Designing an antibody against a cold-shock domain protein

The target is a Lentilactobacillus protein containing a cold-shock domain, a small barrel of beta strands. The site is a patch of phenylalanines on those strands, bordered by polar residues and a loop carrying a glutamine and a lysine.

Target sequence: MLYGTIKTYNAKNGFGFIDQDEGDTLFFFKNAFHEEDYRRIQPGAKVSFVVVEGQKGPQAAKGQIVDD

Starting antibody Fv: VH: QVQLVQSGAEVKKPGASVKVSCKASGYTFTDFDINWMRQAPGQGLEWMGWINPILRTTKYADKFQGRVTFTLDTSISTAYMELSRLRSDDTAVYYCARELSYEFEFEYWGQGTLVTVSS VL: DVVMTQSPLSLPVTLGQPASISCRSSQSFLNSDGNNNLHWYLQKPGQSPQLLIYKLSNRASGVPDRFSGSGSGTDFTLKISRVEAEDVGVYYCMQVLQLPLTFGQGTKLEIK

The predicted pose of the binder on its target:
Amino acid sequence: MLYGTIKTYNAKNGFGFIDQDEGDTLFFFKNAFHEEDYRRIQPGAKVSFVVVEGQKGPQAAKGQIVDD
Amino acid sequence: QVQLVQSGAEVKKPGASVKVSCKASGYTFTDFDINWMRQAPGQGLEWMGWINPILRTTKYADKFQGRVTFTLDTSISTAYMELSRLRSDDTAVYYCARELSYEFEFEYWGQGTLVTVSS
Amino acid sequence: DVVMTQSPLSLPVTLGQPASISCRSSQSFLNSDGNNNLHWYLQKPGQSPQLLIYKLSNRASGVPDRFSGSGSGTDFTLKISRVEAEDVGVYYCMQVLQLPLTFGQGTKLEIK
Repeated sequence: MLYGTIKTYNAKNGFGFIDQDEGDTLFFFKNAFHEEDYRRIQPGAKVSFVVVEGQKGPQAAKGQIVDD
Repeated sequence: QVQLVQSGAEVKKPGASVKVSCKASGYTFTDFDINWMRQAPGQGLEWMGWINPILRTTKYADKFQGRVTFTLDTSISTAYMELSRLRSDDTAVYYCARELSYEFEFEYWGQGTLVTVSS
Repeated sequence: DVVMTQSPLSLPVTLGQPASISCRSSQSFLNSDGNNNLHWYLQKPGQSPQLLIYKLSNRASGVPDRFSGSGSGTDFTLKISRVEAEDVGVYYCMQVLQLPLTFGQGTKLEIK
């Protein structure tokens, strides 16, 4: 599991970017997270994920909101 | 509302370069990819590539690799496409377009820029 | 490269009648997720293209429900249930299955 913080999130269009704790800024679709977490996806949220290859390069998958 | 406003028409000689601007407004410029297309007179559409404003990464269609460069000026929300070593079959209307959701849905298009290459 | 072939290339339609535009690919979109790699655009006379249908069947914002998209494998269809005067223009399909992205050659719809 890798960790980072949501940098941006476009809720209307269902995508955003993660600032990884270690690594480059990473793209994600909202469906990288469970539907029950969708309303918790917002700038500043701490997240865990894995990196997979998408059509346009690396992206997050298996996203989870990390509780405080 | 979302708008993409392109620079004006250009007339060039073979061998020259052209740089087309695409100024975005009505949204957060860095959130969305910009793609470039062209349309030769009376012809269909041709995809040229994309640029990602946050990652500053580009992809060029192989046909244009080595002749095209995409750049950005995020301080004025503007994307640029430069095409070099122009030839007569580069005569076309050039378009910028913003994606809807990172999957090549070209939701908003600029008004187009006619580039005419003639000797 | 994936070649997208549209038919017909010219489509004269009587106002109020249905219209159907076919788009065929040179490579199969094999499964339902692959079938979503198709978008449709309308270019009205003198205008830039506008997104009409994305991911096979989703209408873009502001597109009336008389427009619908469907298809699978290599064969895709855009339908207009009742053609209106504002529907005049050139329709393009575009595949996003693989790079380079490619458009069909266009179907010009006109009112006869």

Antibody residues carry H: for the heavy chain or L: for the light chain, and target residues have no prefix. Numbering is sequential along each chain, not an antibody scheme. All structures and outcomes here are computed predictions, and real binding may differ.

At the start, the heavy chain's binding loops, or CDRs, cover Phe15, Phe17, Phe27 and Phe29. H:Asp33, H:Glu99, H:Trp50, H:Tyr102 and H:Phe104 surround Lys56, while L:Val96 makes a backbone hydrogen bond to Gln55. Each step begins from the best design so far and is compared with it.

Problem: What happens when H:Leu55Ser puts a small polar side chain in CDR-H2?

Solution: The calculation strongly disfavors it. The leucine rests against Phe17 and Thr25, and with serine the antibody can no longer be placed reliably on the target. Serine is probably too short and polar to cover this edge of the patch, so leucine stays.

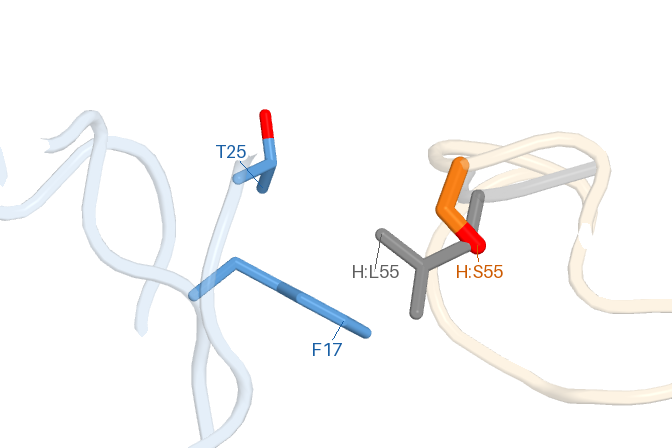
H:Leu55Ser beside Phe17 and Thr25, with the old side chain gray, the new one orange and target residues blue. These views use one predicted model apiece and draw its polar contacts as dashes; a bond that most other predictions lack is treated as absent in the text.

Problem: How does H:Asn52Arg, in the same loop, fare?

Solution: It is favored and carried forward. Asparagine only grazes Phe17, whereas arginine lies against the ring. H:Ile54 gains contact with Lys7, and H:Tyr102 trades Lys56 for Phe15 and Phe17. Arginine's long chain and flat end suit aromatic surfaces, which apparently outweighs bringing a positive charge near Lys56.

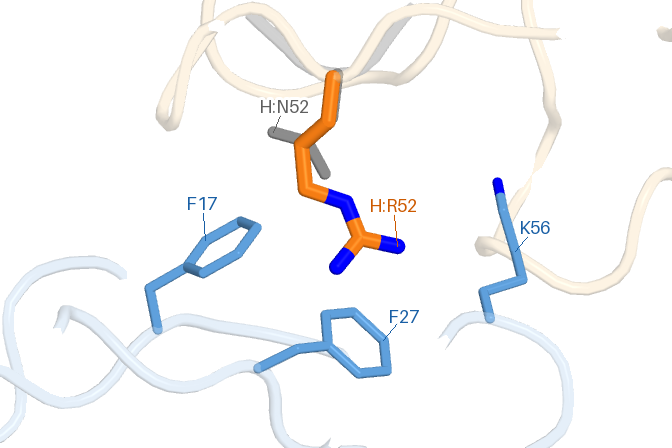
H:Asn52Arg with Phe17, Phe27 and Lys56.

Problem: What does H:Ser101Gly do in CDR-H3?

Solution: The calculation has no real preference, and serine stays. Serine only brushes Asn13, Phe15 and Phe29, and glycine still brushes the rings. A backbone hydrogen bond from H:Leu100 to Asn13 disappears while another forms from L:Leu97 to Gln55, perhaps an even exchange.

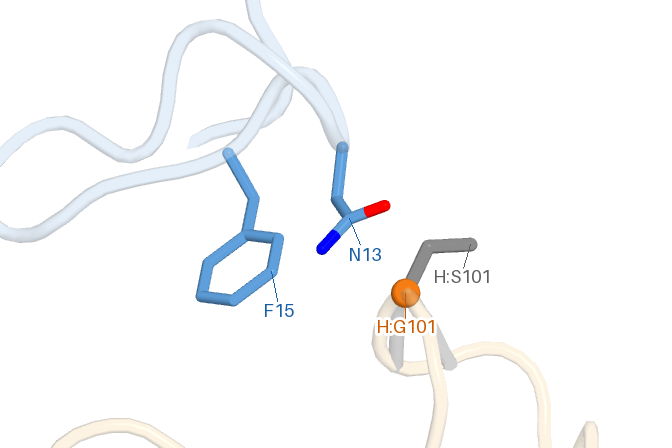
H:Ser101Gly near Asn13 and Phe15.

Problem: What follows from combining H:Leu100Thr, H:Glu103Ile and H:Phe104Asp in CDR-H3 with L:Asn37Ser in CDR-L1?

Solution: The set is heavily disfavored and dropped. Beforehand, H:Leu100 hydrogen bonds to Asn13 through the backbone, H:Glu103 meets Phe29, H:Phe104 lies along Lys56, and L:Asn37 hydrogen bonds to Gln55. Afterward, no dependable complex emerges. Losing the aromatic wall beside Lys56 may matter, but the changes cannot be judged separately.

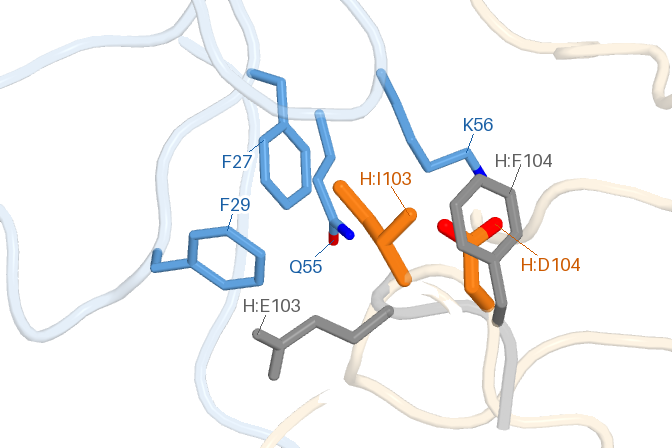
H:Glu103Ile and H:Phe104Asp on the earlier pose, with Phe27, Phe29, Gln55 and Lys56.

Problem: How do H:Asp31Met, H:Ile54Thr, H:Glu99Trp and H:Tyr102Val, spread across the heavy CDRs, fare together?

Solution: They are strongly disfavored, and none is kept. H:Asp31 only skims Phe15 and Phe17, but H:Ile54 contacts Lys7 and Phe17, H:Glu99 forms a salt bridge with Lys56, and H:Tyr102 spans the phenylalanine patch. The variant's placement is uncertain, plausibly because charge pairing and nonpolar cover are disturbed at once.

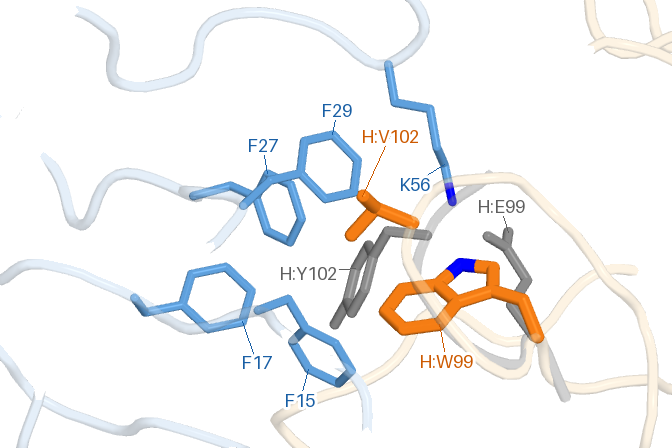
H:Tyr102Val and H:Glu99Trp on the earlier pose, with Phe15, Phe17, Phe27, Phe29 and Lys56.

Problem: What about H:Glu99Ala alone, in CDR-H3?

Solution: The calculation disfavors it by a wide margin, so glutamate stays. Alanine cannot form the salt bridge to Lys56, and the model finds no trustworthy arrangement. Since nothing else changes, this step suggests that the lysine needs a negative partner here.

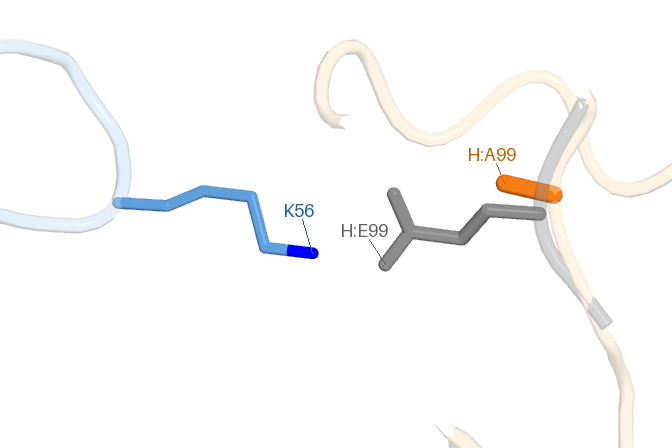
H:Glu99Ala on the earlier pose, with Lys56.

Problem: What is the joint effect of H:Phe32Ser, H:Arg52Tyr, H:Leu100Gln and H:Tyr102Arg across the heavy CDRs?

Solution: This combination is sharply disfavored and set aside. Position H:32 loses Phe15, H:100 loses Asn13, and H:Ile54 leaves Lys7 as the antibody shifts. H:Tyr52 now meets His34 and Glu35 instead of Phe17. H:Arg102, away from the aromatic patch, hydrogen bonds to His34 and the backbone of Ala32 and Gly63, close to the like charge of Lys62. These new contacts seem a poor substitute for covering the phenylalanines.

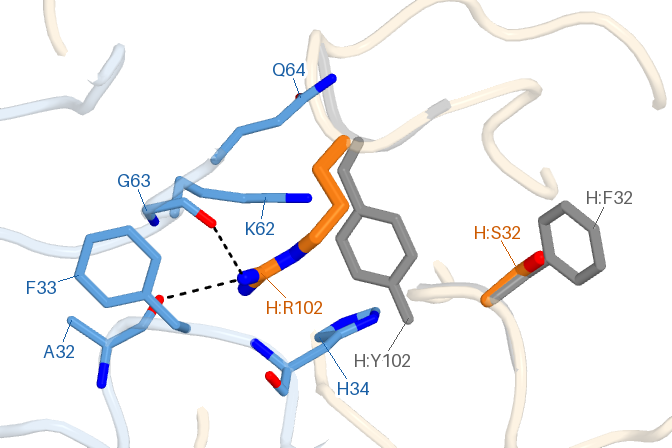
H:Tyr102Arg and H:Phe32Ser overlaid near Ala32, His34, Lys62 and Gly63.

Problem: How does the calculation treat H:Glu103Gln, which turns a CDR-H3 acid into an amide?

Solution: It is neither favored nor disfavored, and the best design so far is unchanged. Both side chains rest on Phe29, suggesting that their shared shape matters more than the charge.

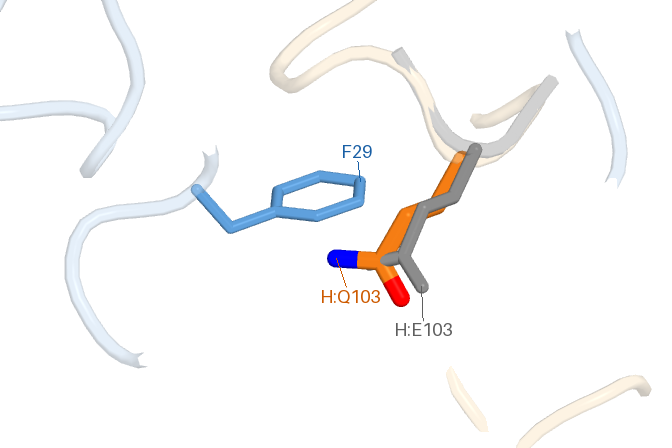
H:Glu103Gln beside Phe29.

Problem: What does H:Arg52Pro do in CDR-H2?

Solution: Proline is disfavored, and arginine remains. The Phe17 contact goes, proline finds no lasting partner, and the antibody sits differently. Proline relieves the like charge near Lys56, but probably lacks the necessary reach and may also distort the loop.

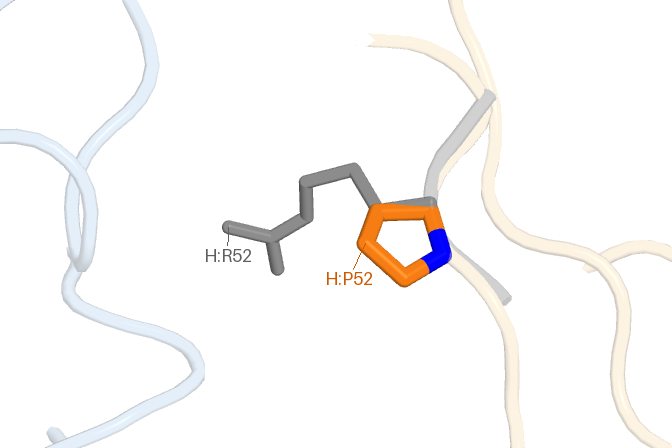
An overlay of the side chains exchanged in H:Arg52Pro.

Problem: How does an aromatic ring in CDR-H3, from H:Ser101Tyr, fare?

Solution: The calculation disfavors it, so serine is retained. Where serine touches the target lightly, tyrosine presses on Asn13, and H:Phe32 gains contact with Asn13 too. These added contacts do not explain the result.

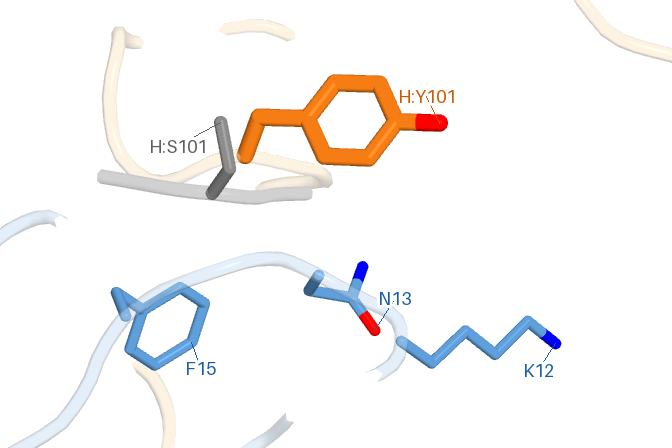
H:Ser101Tyr with Lys12, Asn13 and Phe15.

Problem: What happens with H:Asp31Glu and H:Phe32Tyr in CDR-H1, H:Ile54Tyr in CDR-H2 and H:Glu103Gln in CDR-H3?

Solution: Together they are favored, and all enter the best design so far. H:Tyr32 keeps the contact with Phe15 and adds hydrogen bonds to Asn10 and Asn13. H:Tyr54 keeps Lys7 and Phe17 and extends to Thr8 and Thr25. H:Glu31 remains peripheral, and H:Gln103 still meets Phe29. Elsewhere, H:Leu55 gains contact with Phe17 and L:Leu97 gains a backbone hydrogen bond to Gln55, while H:Leu100 loses its bond to Asn13. Tyrosine suits a border between aromatic and polar surface, so the tyrosines are plausible contributors, though neither is tested alone.

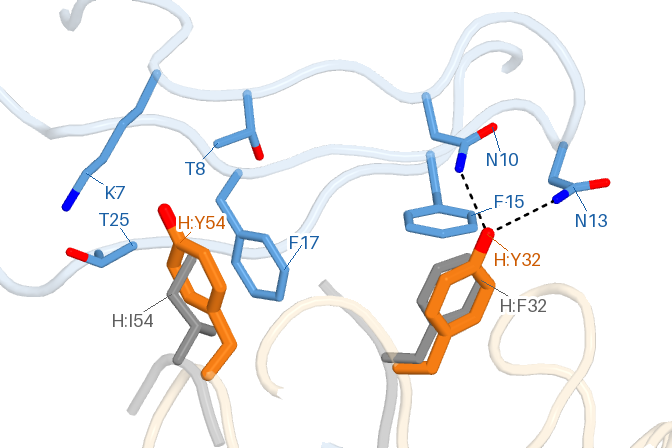
H:Ile54Tyr and H:Phe32Tyr with Lys7, Thr8, Asn10, Asn13, Phe15, Phe17 and Thr25.

Problem: What is the effect of L:Leu97Asn in CDR-L3?

Solution: The calculation is essentially indifferent, and leucine stays. The backbone hydrogen bond to Gln55 gives way to a glancing touch, suggesting that this bond contributes little.

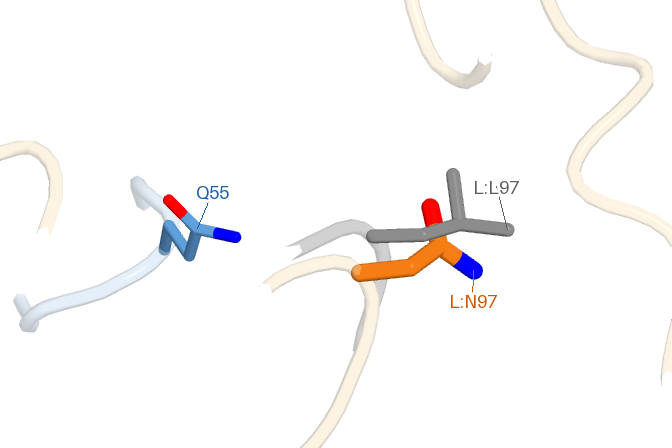
L:Leu97Asn beside Gln55.

Problem: How does H:Tyr102Met, exchanging a CDR-H3 ring for a flexible chain, fare?

Solution: Methionine is favored and adopted. Tyrosine touches Phe15, Phe17, Phe27 and Phe29, while methionine keeps Phe15 and Phe27 and adds a backbone hydrogen bond to Lys56. H:Arg52 now reaches Phe27 and Lys56, and H:Leu100 regains its bond to Asn13, although H:Ser101 loses contact with Phe15. The slimmer nonpolar chain may let its neighbors settle closer.

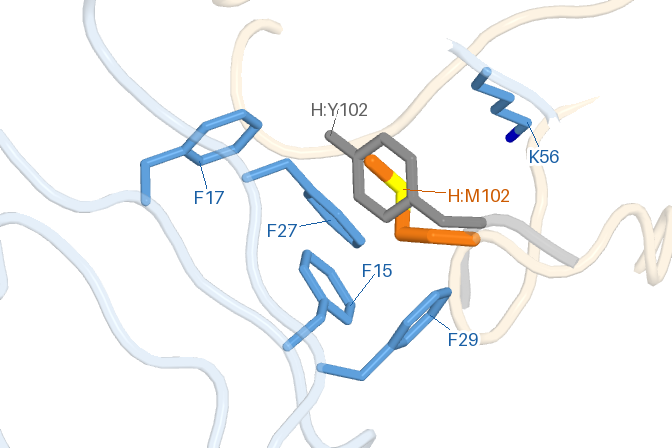
H:Tyr102Met among Phe15, Phe17, Phe27, Phe29 and Lys56.

Problem: What does H:Met102Phe do at the same position?

Solution: It is strongly disfavored, and methionine is kept. Phenylalanine restores tyrosine's ring contacts but loses the backbone bond to Lys56. H:Arg52 withdraws from Phe27 and Lys56, and H:Leu100 loses its bond to Asn13. Both aromatic residues trail methionine, which points to the rigid ring as the likely obstacle.

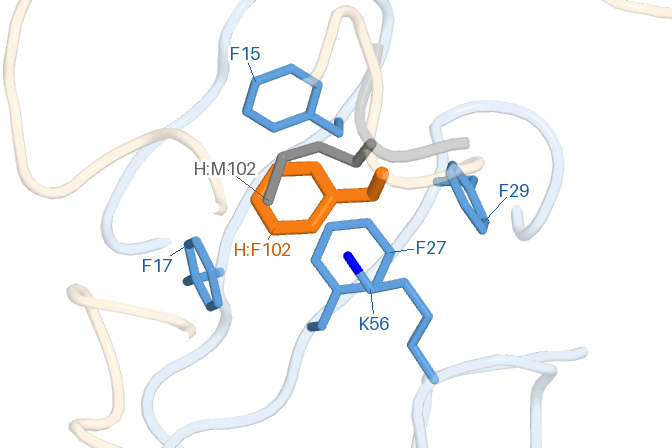
H:Met102Phe among Phe15, Phe17, Phe27, Phe29 and Lys56.

Problem: How does H:Asp33Asn, turning a CDR-H1 acid into an amide, fare?

Solution: The calculation heavily disfavors it, so aspartate stays. Aspartate forms a salt bridge with Lys56, and with asparagine the complex cannot be predicted with confidence. The side chains are nearly the same size, so charge is probably what counts.

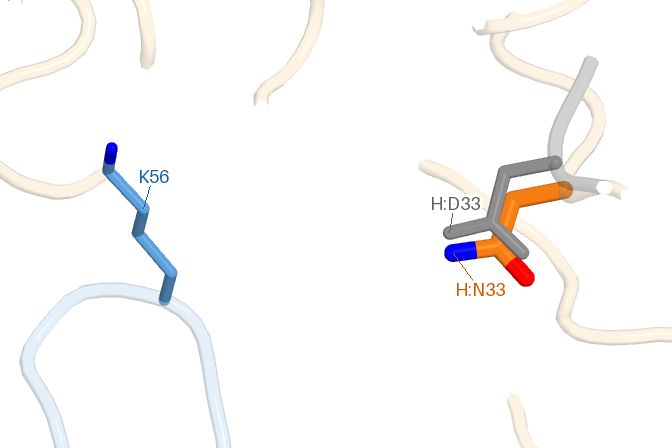
H:Asp33Asn beside Lys56.

Problem: What happens when H:Glu99Asp swaps one acid for another in CDR-H3?

Solution: The swap is strongly disfavored and discarded. Glutamate pairs with Lys56, whereas the aspartate variant has no reliable placement. Aspartate keeps the charge but is one carbon shorter. Taken with the alanine result, this suggests that the position needs both charge and reach.

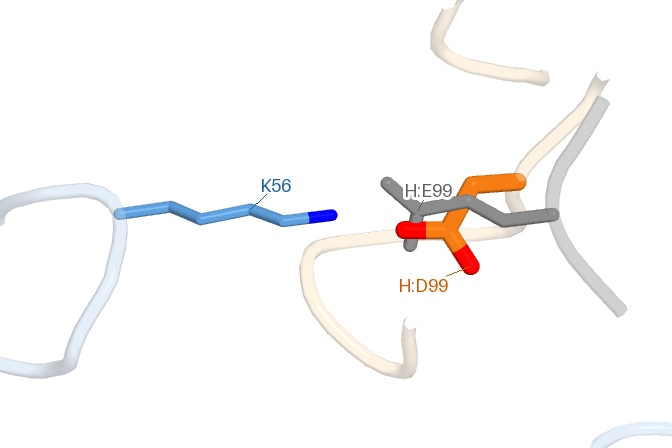
H:Glu99Asp on the earlier pose, with Lys56.

Problem: What comes of H:Arg52Thr in CDR-H2?

Solution: Threonine is disfavored by a large margin, and arginine stays. Arginine lies against Phe17, Phe27 and Lys56, while threonine holds no consistent contact and the antibody takes a different position. Like asparagine and proline, it is probably too short to span this space.

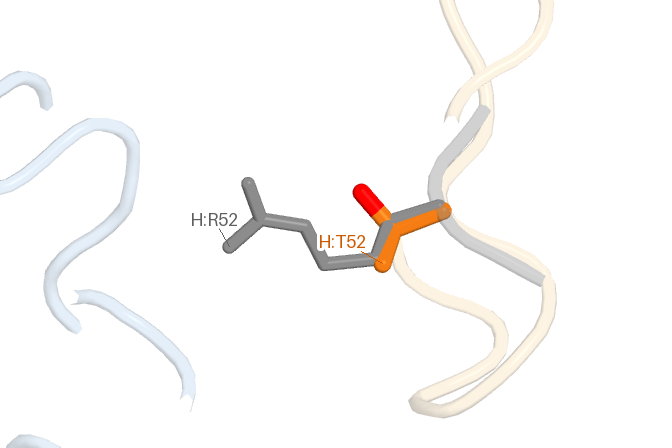
An overlay of the side chains exchanged in H:Arg52Thr.

The best design overall is: VH: QVQLVQSGAEVKKPGASVKVSCKASGYTFTEYDINWMRQAPGQGLEWMGWIRPYLRTTKYADKFQGRVTFTLDTSISTAYMELSRLRSDDTAVYYCARELSMQFEFEYWGQGTLVTVSS VL: DVVMTQSPLSLPVTLGQPASISCRSSQSFLNSDGNNNLHWYLQKPGQSPQLLIYKLSNRASGVPDRFSGSGSGTDFTLKISRVEAEDVGVYYCMQVLQLPLTFGQGTKLEIK

It carries H:Asp31Glu, H:Phe32Tyr, H:Asn52Arg, H:Ile54Tyr, H:Tyr102Met and H:Glu103Gln. The calculation strongly favors it over the start and predicts its interface with confidence.

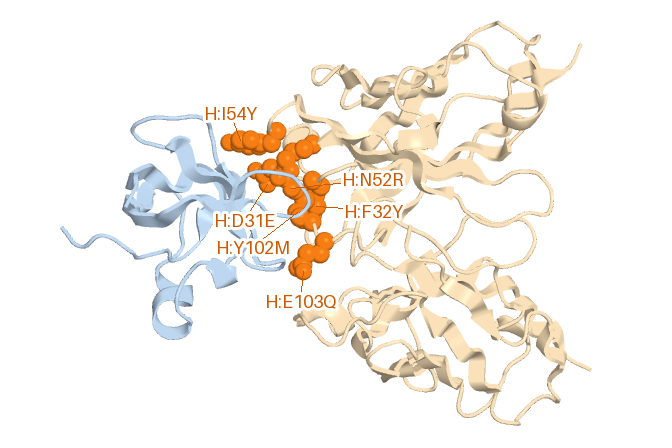
The whole final complex, with the target pale blue, the antibody pale orange and side chains that differ from the start as orange spheres.

Against this target, the predictions favor a binder that encloses Lys56 and covers the neighboring phenylalanines. Around the lysine, they favor aspartate at H:33 and glutamate at H:99, with H:Trp50 and H:Phe104 as aromatic walls, although those rings are never tested alone. Over the patch, they favor a long arginine at H:52, a nonpolar leucine at H:55 and a flexible methionine at H:102. Tyrosines at H:32 and H:54, favored as part of a group, reach the polar rim.

There is some freedom at the edges, where H:103 accepts glutamate or glutamine, H:101 serine or glycine, and L:97 leucine or asparagine. The predictions argue against neutralizing either acid beside Lys56, shortening H:52 or H:99, putting a small polar residue at H:55, or placing an aromatic ring at H:101 or H:102.